# Fitting a nanobody to small nuclear ribonucleoprotein E

A surface that mixes hydrophobic and charged side chains poses a chemical problem: a binder must cover the former without stranding the latter away from water. The site considered here, on small nuclear ribonucleoprotein E, is such a surface, and the binder is a nanobody. All structures and binding outcomes below come from computation, not measurement.

Target sequence: MSGRKQQVMVQPINVIFKYLQQRTKIQIWLYDNVDCRLEGRIIGFDEYMNVILDDVEEVFYGKKQSQPRNSLGRILLKGDNITLIQPVV

Starting nanobody: QVQLVESGGGLVQAGGSLRLSCAASGSIFNILQMGWYRQAPGKQRELVAAITGGGGTFYADSVKGRFTISRDNAKNTVYLQMNSLKPGDTAVYYCNLLDRAYGRIYEYWGQGTQVTVSS

The two are predicted to dock like this:
Amino acid sequence: MSGRKQQVMVQPINVIFKYLQQRTKIQIWLYDNVDCRLEGRIIGFDEYMNVILDDVEEVFYGKKQSQPRNSLGRILLKGDNITLIQPVV
Amino acid sequence: QVQLVESGGGLVQAGGSLRLSCAASGSIFNILQMGWYRQAPGKQRELVAAITGGGGTFYADSVKGRFTISRDNAKNTVYLQMNSLKPGDTAVYYCNLLDRAYGRIYEYWGQGTQVTVSS
Repeated sequence: MSGRKQQVMVQPINVIFKYLQQRTKIQIWLYDNVDCRLEGRIIGFDEYMNVILDDVEEVFYGKKQSQPRNSLGRILLKGDNITLIQPVV
Repeated sequence: QVQLVESGGGLVQAGGSLRLSCAASGSIFNILQMGWYRQAPGKQRELVAAITGGGGTFYADSVKGRFTISRDNAKNTVYLQMNSLKPGDTAVYYCNLLDRAYGRIYEYWGQGTQVTVSS
């Protein structure tokens, strides 16, 4: 297993713009926190891959999976904390 | 509070040009993004172009090469230069502002300006 999974995966900025434009509900995997992911919609971003998210919920996995979802509202998430962004099916 | 006032909409023939302006006034602290959205009848509002606080610009594929977003920081005004207009560009265009103040992110919308492109 390579250690490269610890590096922040940079999504191409045009993919992030597409999620914004389509109002896609997305899930974000957080750097160094495997027990929690964020779900929400991107409403803004910058050239450093920082994203502004709305309708955000924390969703808990693993050791914390019994915890209910936690609503966070609208947040700014720094790009260096993002491992992966993917659509929620 | 922040107020956004759009101007520059109107009726134009296909192939023509329009320049939209959006002046932001009020208690603006840290602009994270300004942008232009549009909504055609029966369709969802969609992002057309955005400019970040750092000046980066981003465009929907349908308008790349035809539309240019720009900002005058001294006037807190964002512009959308629309060239080579097509009937499919007909929509109400809305200005959007994301501002960070007091540890919160505020979203503001203008009232919209109609753009009609005749064939």

Residues are numbered sequentially along each chain, not by an antibody scheme. Each candidate is made from, and compared with, the best design so far, called the parent.

## 1. I105D

Binder I105, in CDR3, lies against target I52, R74, I75 and L76, and its backbone hydrogen-bonds to R74. With I105D, the candidate is predicted to underperform the parent by a wide margin and is set aside. No reliable binding geometry emerges. Burying a carboxylate among these hydrophobic groups probably costs more than the nearby arginine can repay.

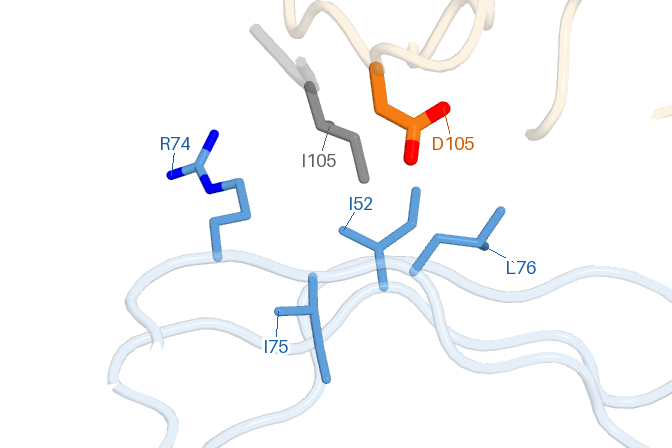
I105D beside target I52, R74, I75 and L76, with the old side chain gray, the new one orange and target residues blue. The close-ups each come from a single predicted structure, whose polar contacts are dashed; the text goes by what most predictions agree on, which may be fewer bonds.

## 2. Q33M and R100Q

Binder Q33, in CDR1, hydrogen-bonds to the target backbone at I43 and F45, while R100, in CDR3, grazes target L76. After Q33M and R100Q, the binder shows a predicted gain in affinity and becomes the parent.

M33 rests on target G44 and F45, and Q100 makes no lasting contact. Binder L47, A60 and L98 lose contacts with target Q21, F17 and I52, respectively. Methionine may suit this strand surface better than an amide, but neither substitution is tested alone.

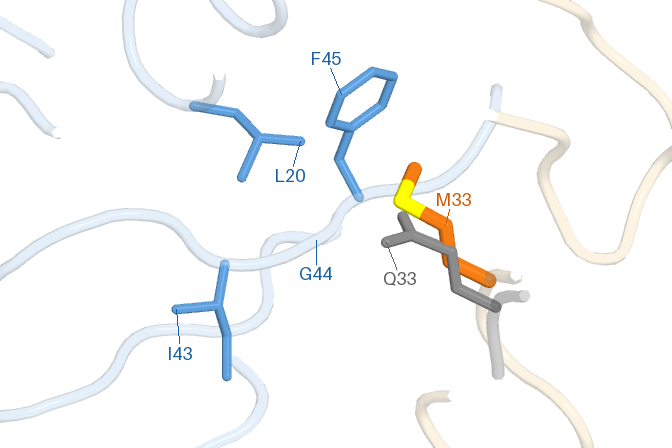
Q33M with target L20, I43, G44 and F45.

## 3. Y106D

Binder Y106, in CDR3, only brushes target R74. Y106D leaves predicted binding about as it is, and the parent stays. Aspartate remains just as peripheral, forming no salt bridge despite its complementary charge.

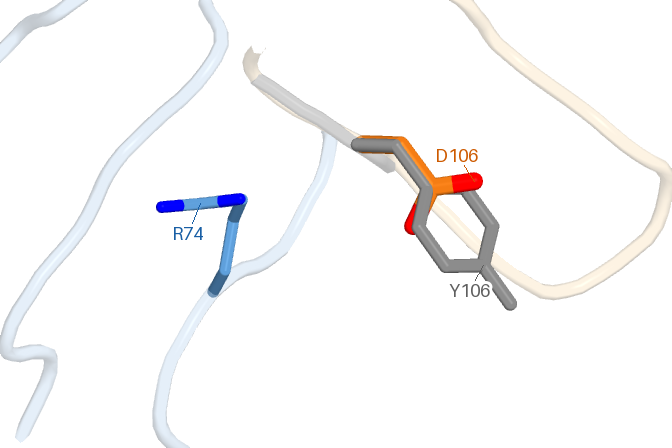
Y106D near target R74.

## 4. T52A and L98R

Binder T52, in CDR2, contacts target F45, D46 and E47 and hydrogen-bonds to E47. Binder L98, in CDR3, rests on target I43. In the presence of T52A and L98R, predicted binding appears greatly diminished, and both are dropped. The complex cannot be modelled with confidence. Either removing the hydroxyl or placing a charge against isoleucine could be responsible.

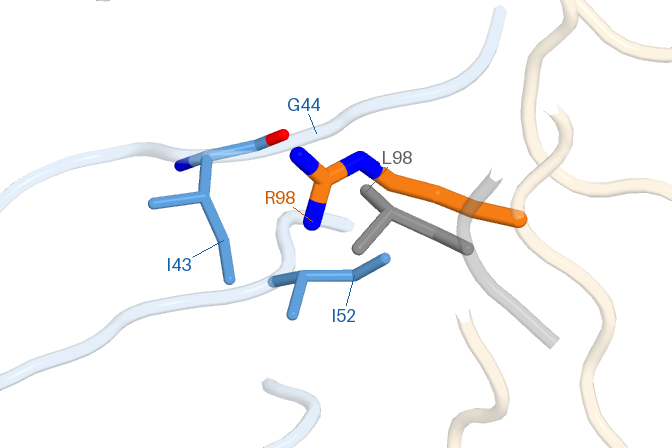
L98R with target I43, G44 and I52.

## 5. T52R

T52R replaces the same threonine, the binder's hydrogen-bond partner for target E47. The candidate underperforms the parent in predicted binding and is discarded. Yet R52 still contacts target F45, D46 and E47, forms a salt bridge with E47 and hydrogen-bonds to the D46 backbone. These contacts do not explain the loss, though confining and desolvating a long, charged side chain may be costly.

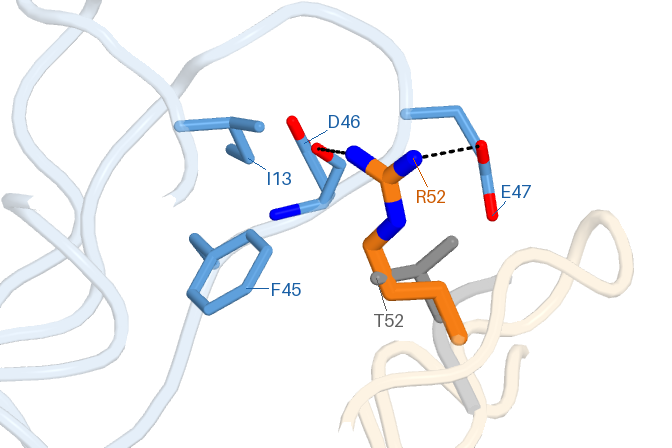
T52R with target I13, F45, D46 and E47.

## 6. G55L and F58Y

In CDR2, binder G55 makes a backbone hydrogen bond to target E47, and F58 lies against target I13, F17 and F45. After G55L and F58Y, predicted affinity is on a par with the parent, which is retained. Y58 keeps the same partners, while L55 loses the hydrogen bond and only skims E47. The preserved aromatic ring plausibly does the same work as before.

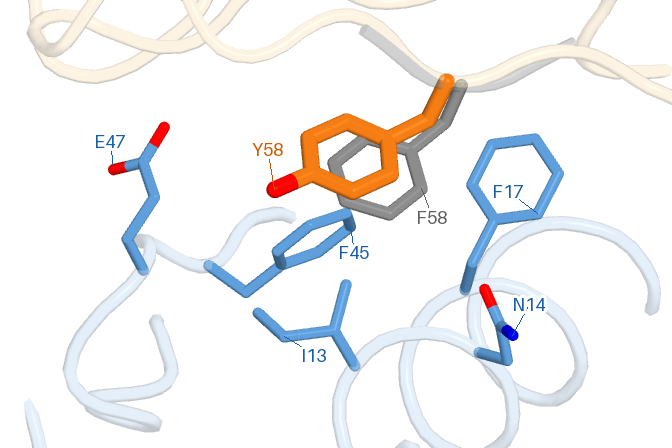
F58Y with target I13, N14, F17, F45 and E47.

## 7. F58Y and L98T

F58Y, at the binder's contact with target I13, F17 and F45, is now paired with L98T, at its contact with target I43. The pair sharply weakens predicted binding and is not kept.

Y58 holds its partners, T98 touches target I52 instead of I43, and binder M33 gains target L20. Because F58Y is tolerated in candidate 6, suspicion falls on L98T, whose shorter, more polar side chain may leave I43 poorly covered.

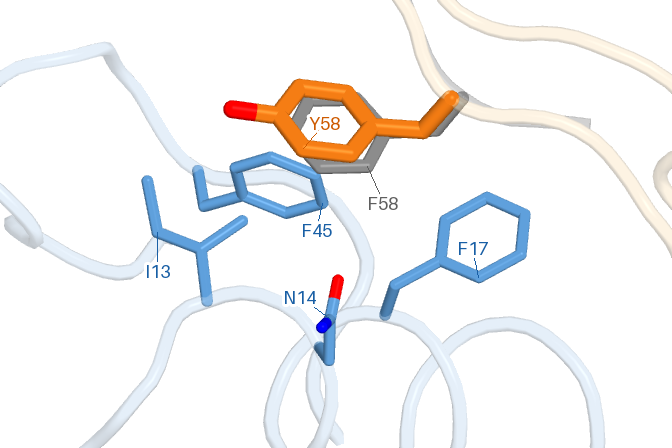
F58Y with target I13, N14, F17 and F45.

## 8. G54S

Binder G54, in CDR2, sits at the fringe of target E47. In the presence of G54S, modelled binding appears essentially unaffected, so the parent stands. S54 hydrogen-bonds to E47, and binder L47 trades packing against target Q21 for a backbone hydrogen bond. A new bond at the interface edge may merely replace one with water.

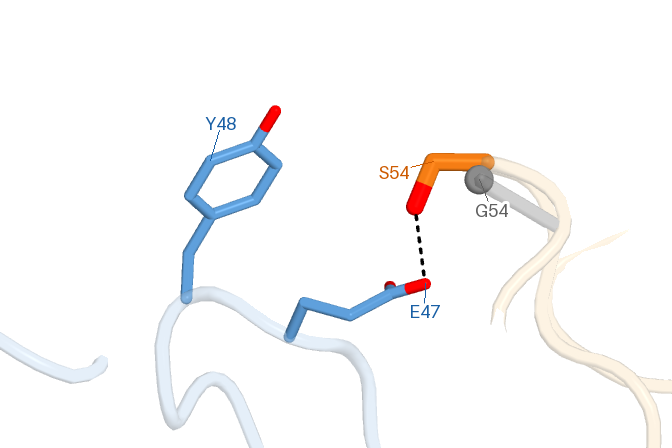
G54S with target E47 and Y48.

## 9. F58N and I105V

F58N and I105V shrink the binder residues that cover target I13, F17 and F45 and target I52, R74, I75 and L76, respectively. The candidate is predicted to perform like the parent and is not adopted.

N58 keeps F17 and F45. V105 keeps I52 and R74, though not the backbone hydrogen bond, and binder L47 gains one to target Q21. The contacts do not explain why so much trimming costs so little, although valine does preserve hydrophobic character.

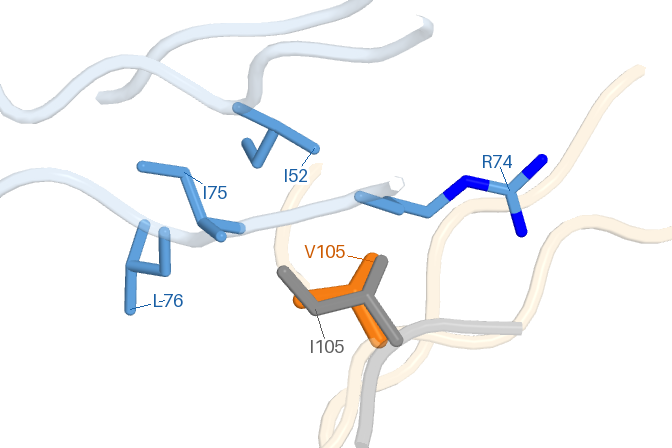
I105V with target I52, R74, I75 and L76.

## 10. M33L and L98Y

Binder M33 covers target G44 and F45, and binder L98 covers the adjacent I43. After M33L and L98Y, the binder shows a large predicted loss in affinity, and the parent remains. No dependable complex is found. A branched leucine or a bulky ring might fit this strand poorly, but their effects cannot be separated.

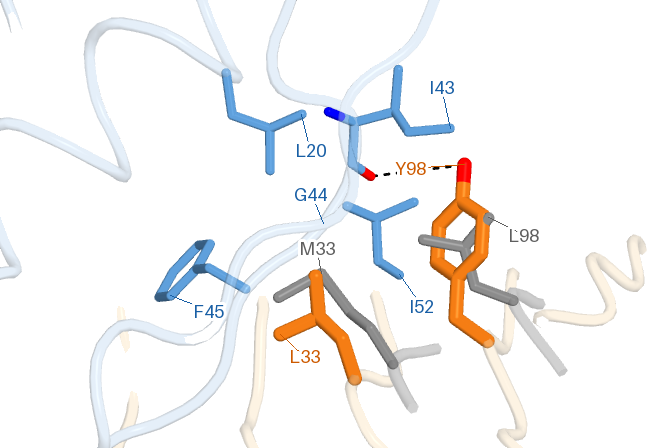
M33L and L98Y with target L20, I43, G44, F45 and I52.

## 11. T52S

T52S removes a methyl group from the binder threonine that touches target F45, D46 and E47. The substitution strengthens predicted binding, and this candidate becomes the parent.

S52 retains the D46 contact and the hydrogen bond to E47. Binder F58 now reaches target D46, framework Y37 meets target L20, and binder L47 exchanges packing for a backbone hydrogen bond at target Q21. Taken with T52R, this suggests that a compact hydroxyl satisfies E47 while letting neighboring residues settle closer.

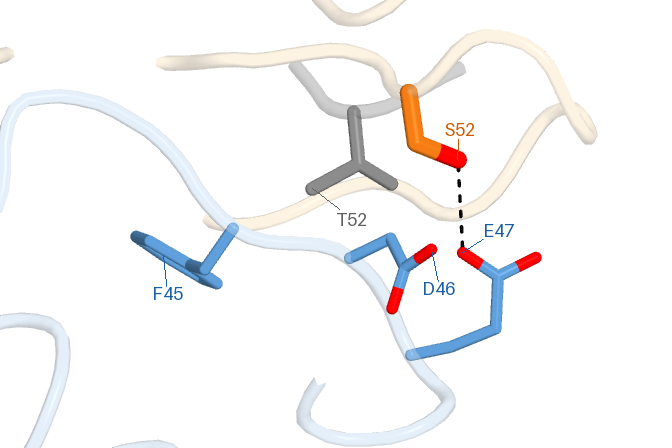
T52S with target F45, D46 and E47.

## 12. Y59F and L98G

Binder Y59, in CDR2, lightly touches target F17, while L98 rests on target I43. In the presence of Y59F and L98G, predicted binding appears much diminished, and neither is carried forward. The model yields no trustworthy arrangement. Deleting the leucine side chain seems a likelier cause than losing a peripheral hydroxyl, though the pairing leaves this unproven.

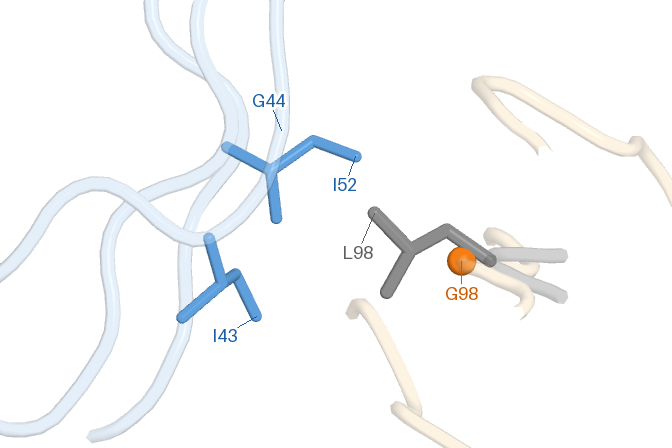
L98G with target I43, G44 and I52.

## 13. I105P

I105P alters the binder residue that covers target I52, I75 and L76 and makes a backbone hydrogen bond to R74. The candidate falls far below the parent in predicted binding and is dropped. Its placement on the target is uncertain. Proline lacks an amide hydrogen and restricts the backbone. Since the valine candidate manages without the hydrogen bond, distortion of the loop may matter more.

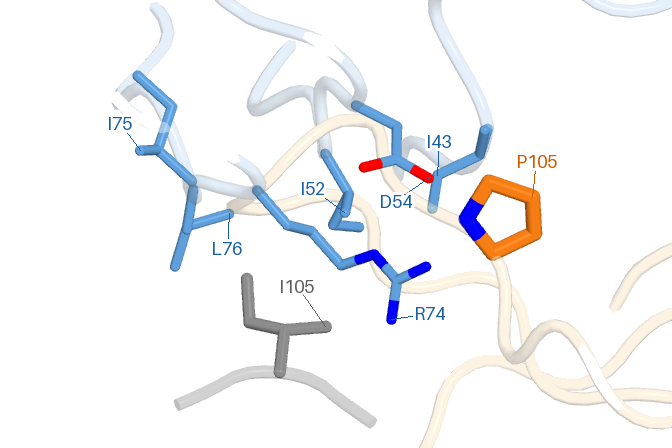
I105P laid onto the earlier design's pose, with target I43, I52, D54, R74, I75 and L76.

## 14. Y106W

Y106W enlarges the binder ring at the margin of target R74. After this substitution, predicted affinity roughly matches that of the parent, which is kept. Tryptophan also makes only glancing contact, so its extra surface probably goes unused.

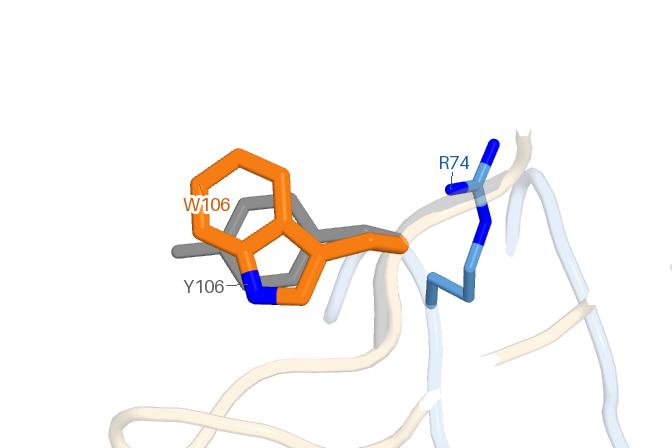
Y106W near target R74.

## 15. Y106E

Y106E replaces that same marginal tyrosine with an acid longer than aspartate. It leaves predicted binding much as it is, and the parent is unchanged. Glutamate merely brushes target R74. The similar outcomes with aromatic and acidic residues suggest that this binder position faces mostly solvent.

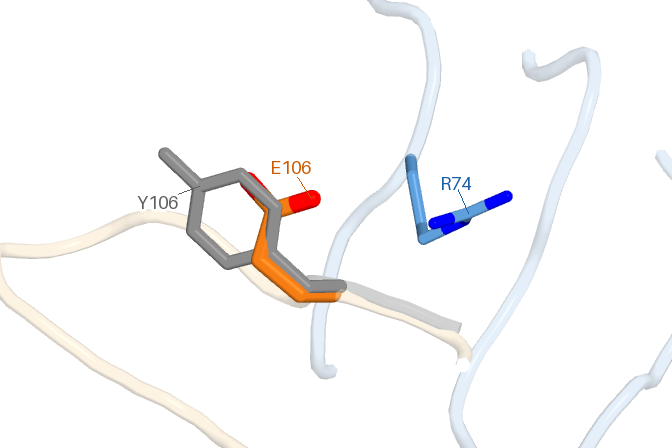
Y106E near target R74.

## 16. E107Q

Binder E107, in CDR3, forms a salt bridge with target R74 but also lies near the like-charged target D54. In the presence of E107Q, predicted binding appears severely diminished, so glutamate stays. No credible binding mode remains. Glutamine preserves size while removing charge, which implies that attraction to R74 outweighs repulsion from D54.

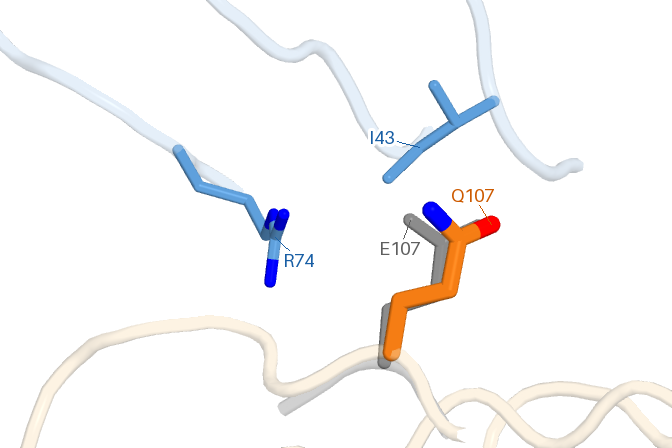
E107Q laid onto the earlier design's pose, with target I43 and R74.

## 17. G56P and F58S

In CDR2, binder G56 grazes target E47, and F58 now spans target I13, F17, F45, D46 and E47. With G56P and F58S, the candidate is predicted to underperform the parent and is set aside.

P56 presses against E47, while S58 retains only F17 and F45. Binder E46 gains a hydrogen bond to target Q21, and binder D61 a salt bridge with target K18. Lost aromatic coverage may contribute to the decline, but the earlier tolerance of F58N leaves loop stiffening by proline equally plausible.

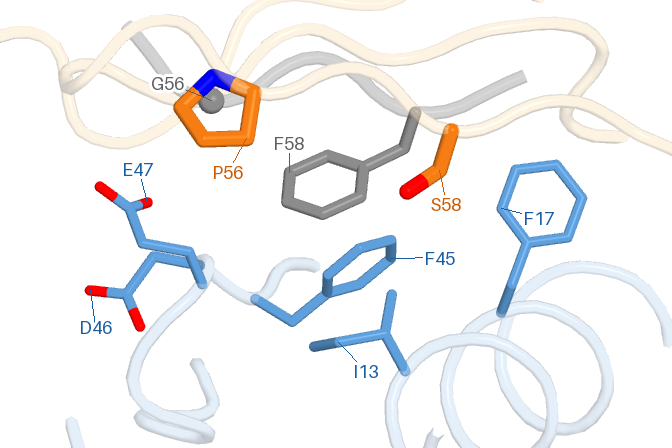
G56P and F58S with target I13, F17, F45, D46 and E47.

## 18. G54S and G56V

G54S and G56V add side chains to binder glycines that both skirt target E47. After these substitutions, the binder shows predicted parity with the parent, which is retained. S54 hydrogen-bonds to E47 and V56 leans against it. As with G54S alone, extra contact with this glutamate seems to add little.

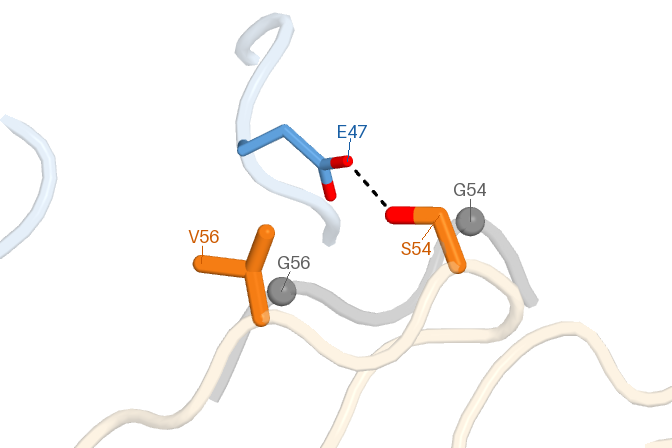
G54S and G56V with target E47.

## The resulting design

The best design is candidate 11, carrying Q33M, R100Q and T52S. Its interface is modelled with confidence, and it is predicted to bind far better than the starting nanobody.

Final sequence: QVQLVESGGGLVQAGGSLRLSCAASGSIFNILMMGWYRQAPGKQRELVAAISGGGGTFYADSVKGRFTISRDNAKNTVYLQMNSLKPGDTAVYYCNLLDQAYGRIYEYWGQGTQVTVSS

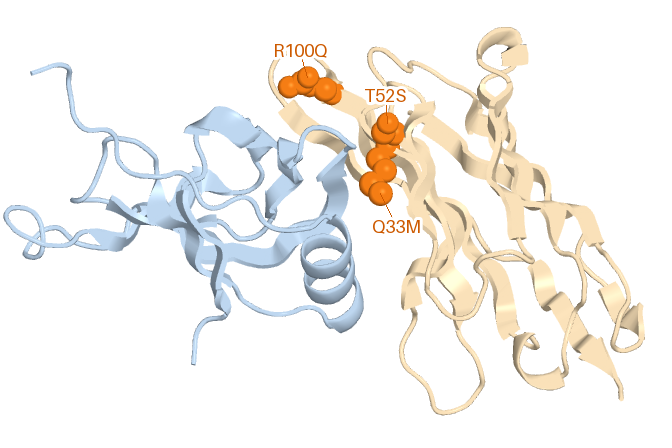
The whole final complex, with the target pale blue, the binder pale orange and side chains that differ from the start as orange spheres.

## What this target wants

The predictions favor hydrophobic cover for the target's strands: binder L98 on I43, M33 on G44 and F45, and I105 on I52, I75 and L76. Every candidate replacing L98 fares far worse, although each carries a second substitution, and methionine's benefit is seen only together with R100Q. At binder position 105, valine is tolerated alongside F58N, whereas aspartate and proline are best avoided.

Against the target's helical residues, binder F58 covers I13 and F17, with some latitude for tyrosine or asparagine in the pairs tested. Framework Y37, L47 and A60 add cover for target F17 and L20, while binder Q44 and R45 hydrogen-bond to target R23.

Among polar contacts, the predictions favor keeping the negative charge of binder E107 opposite target R74, and a small hydroxyl residue at binder position 52 opposite target E47, with serine preferred and arginine disfavored. The changes tried at binder positions 54 to 56 and 106 bring no predicted gain, even where they add contacts.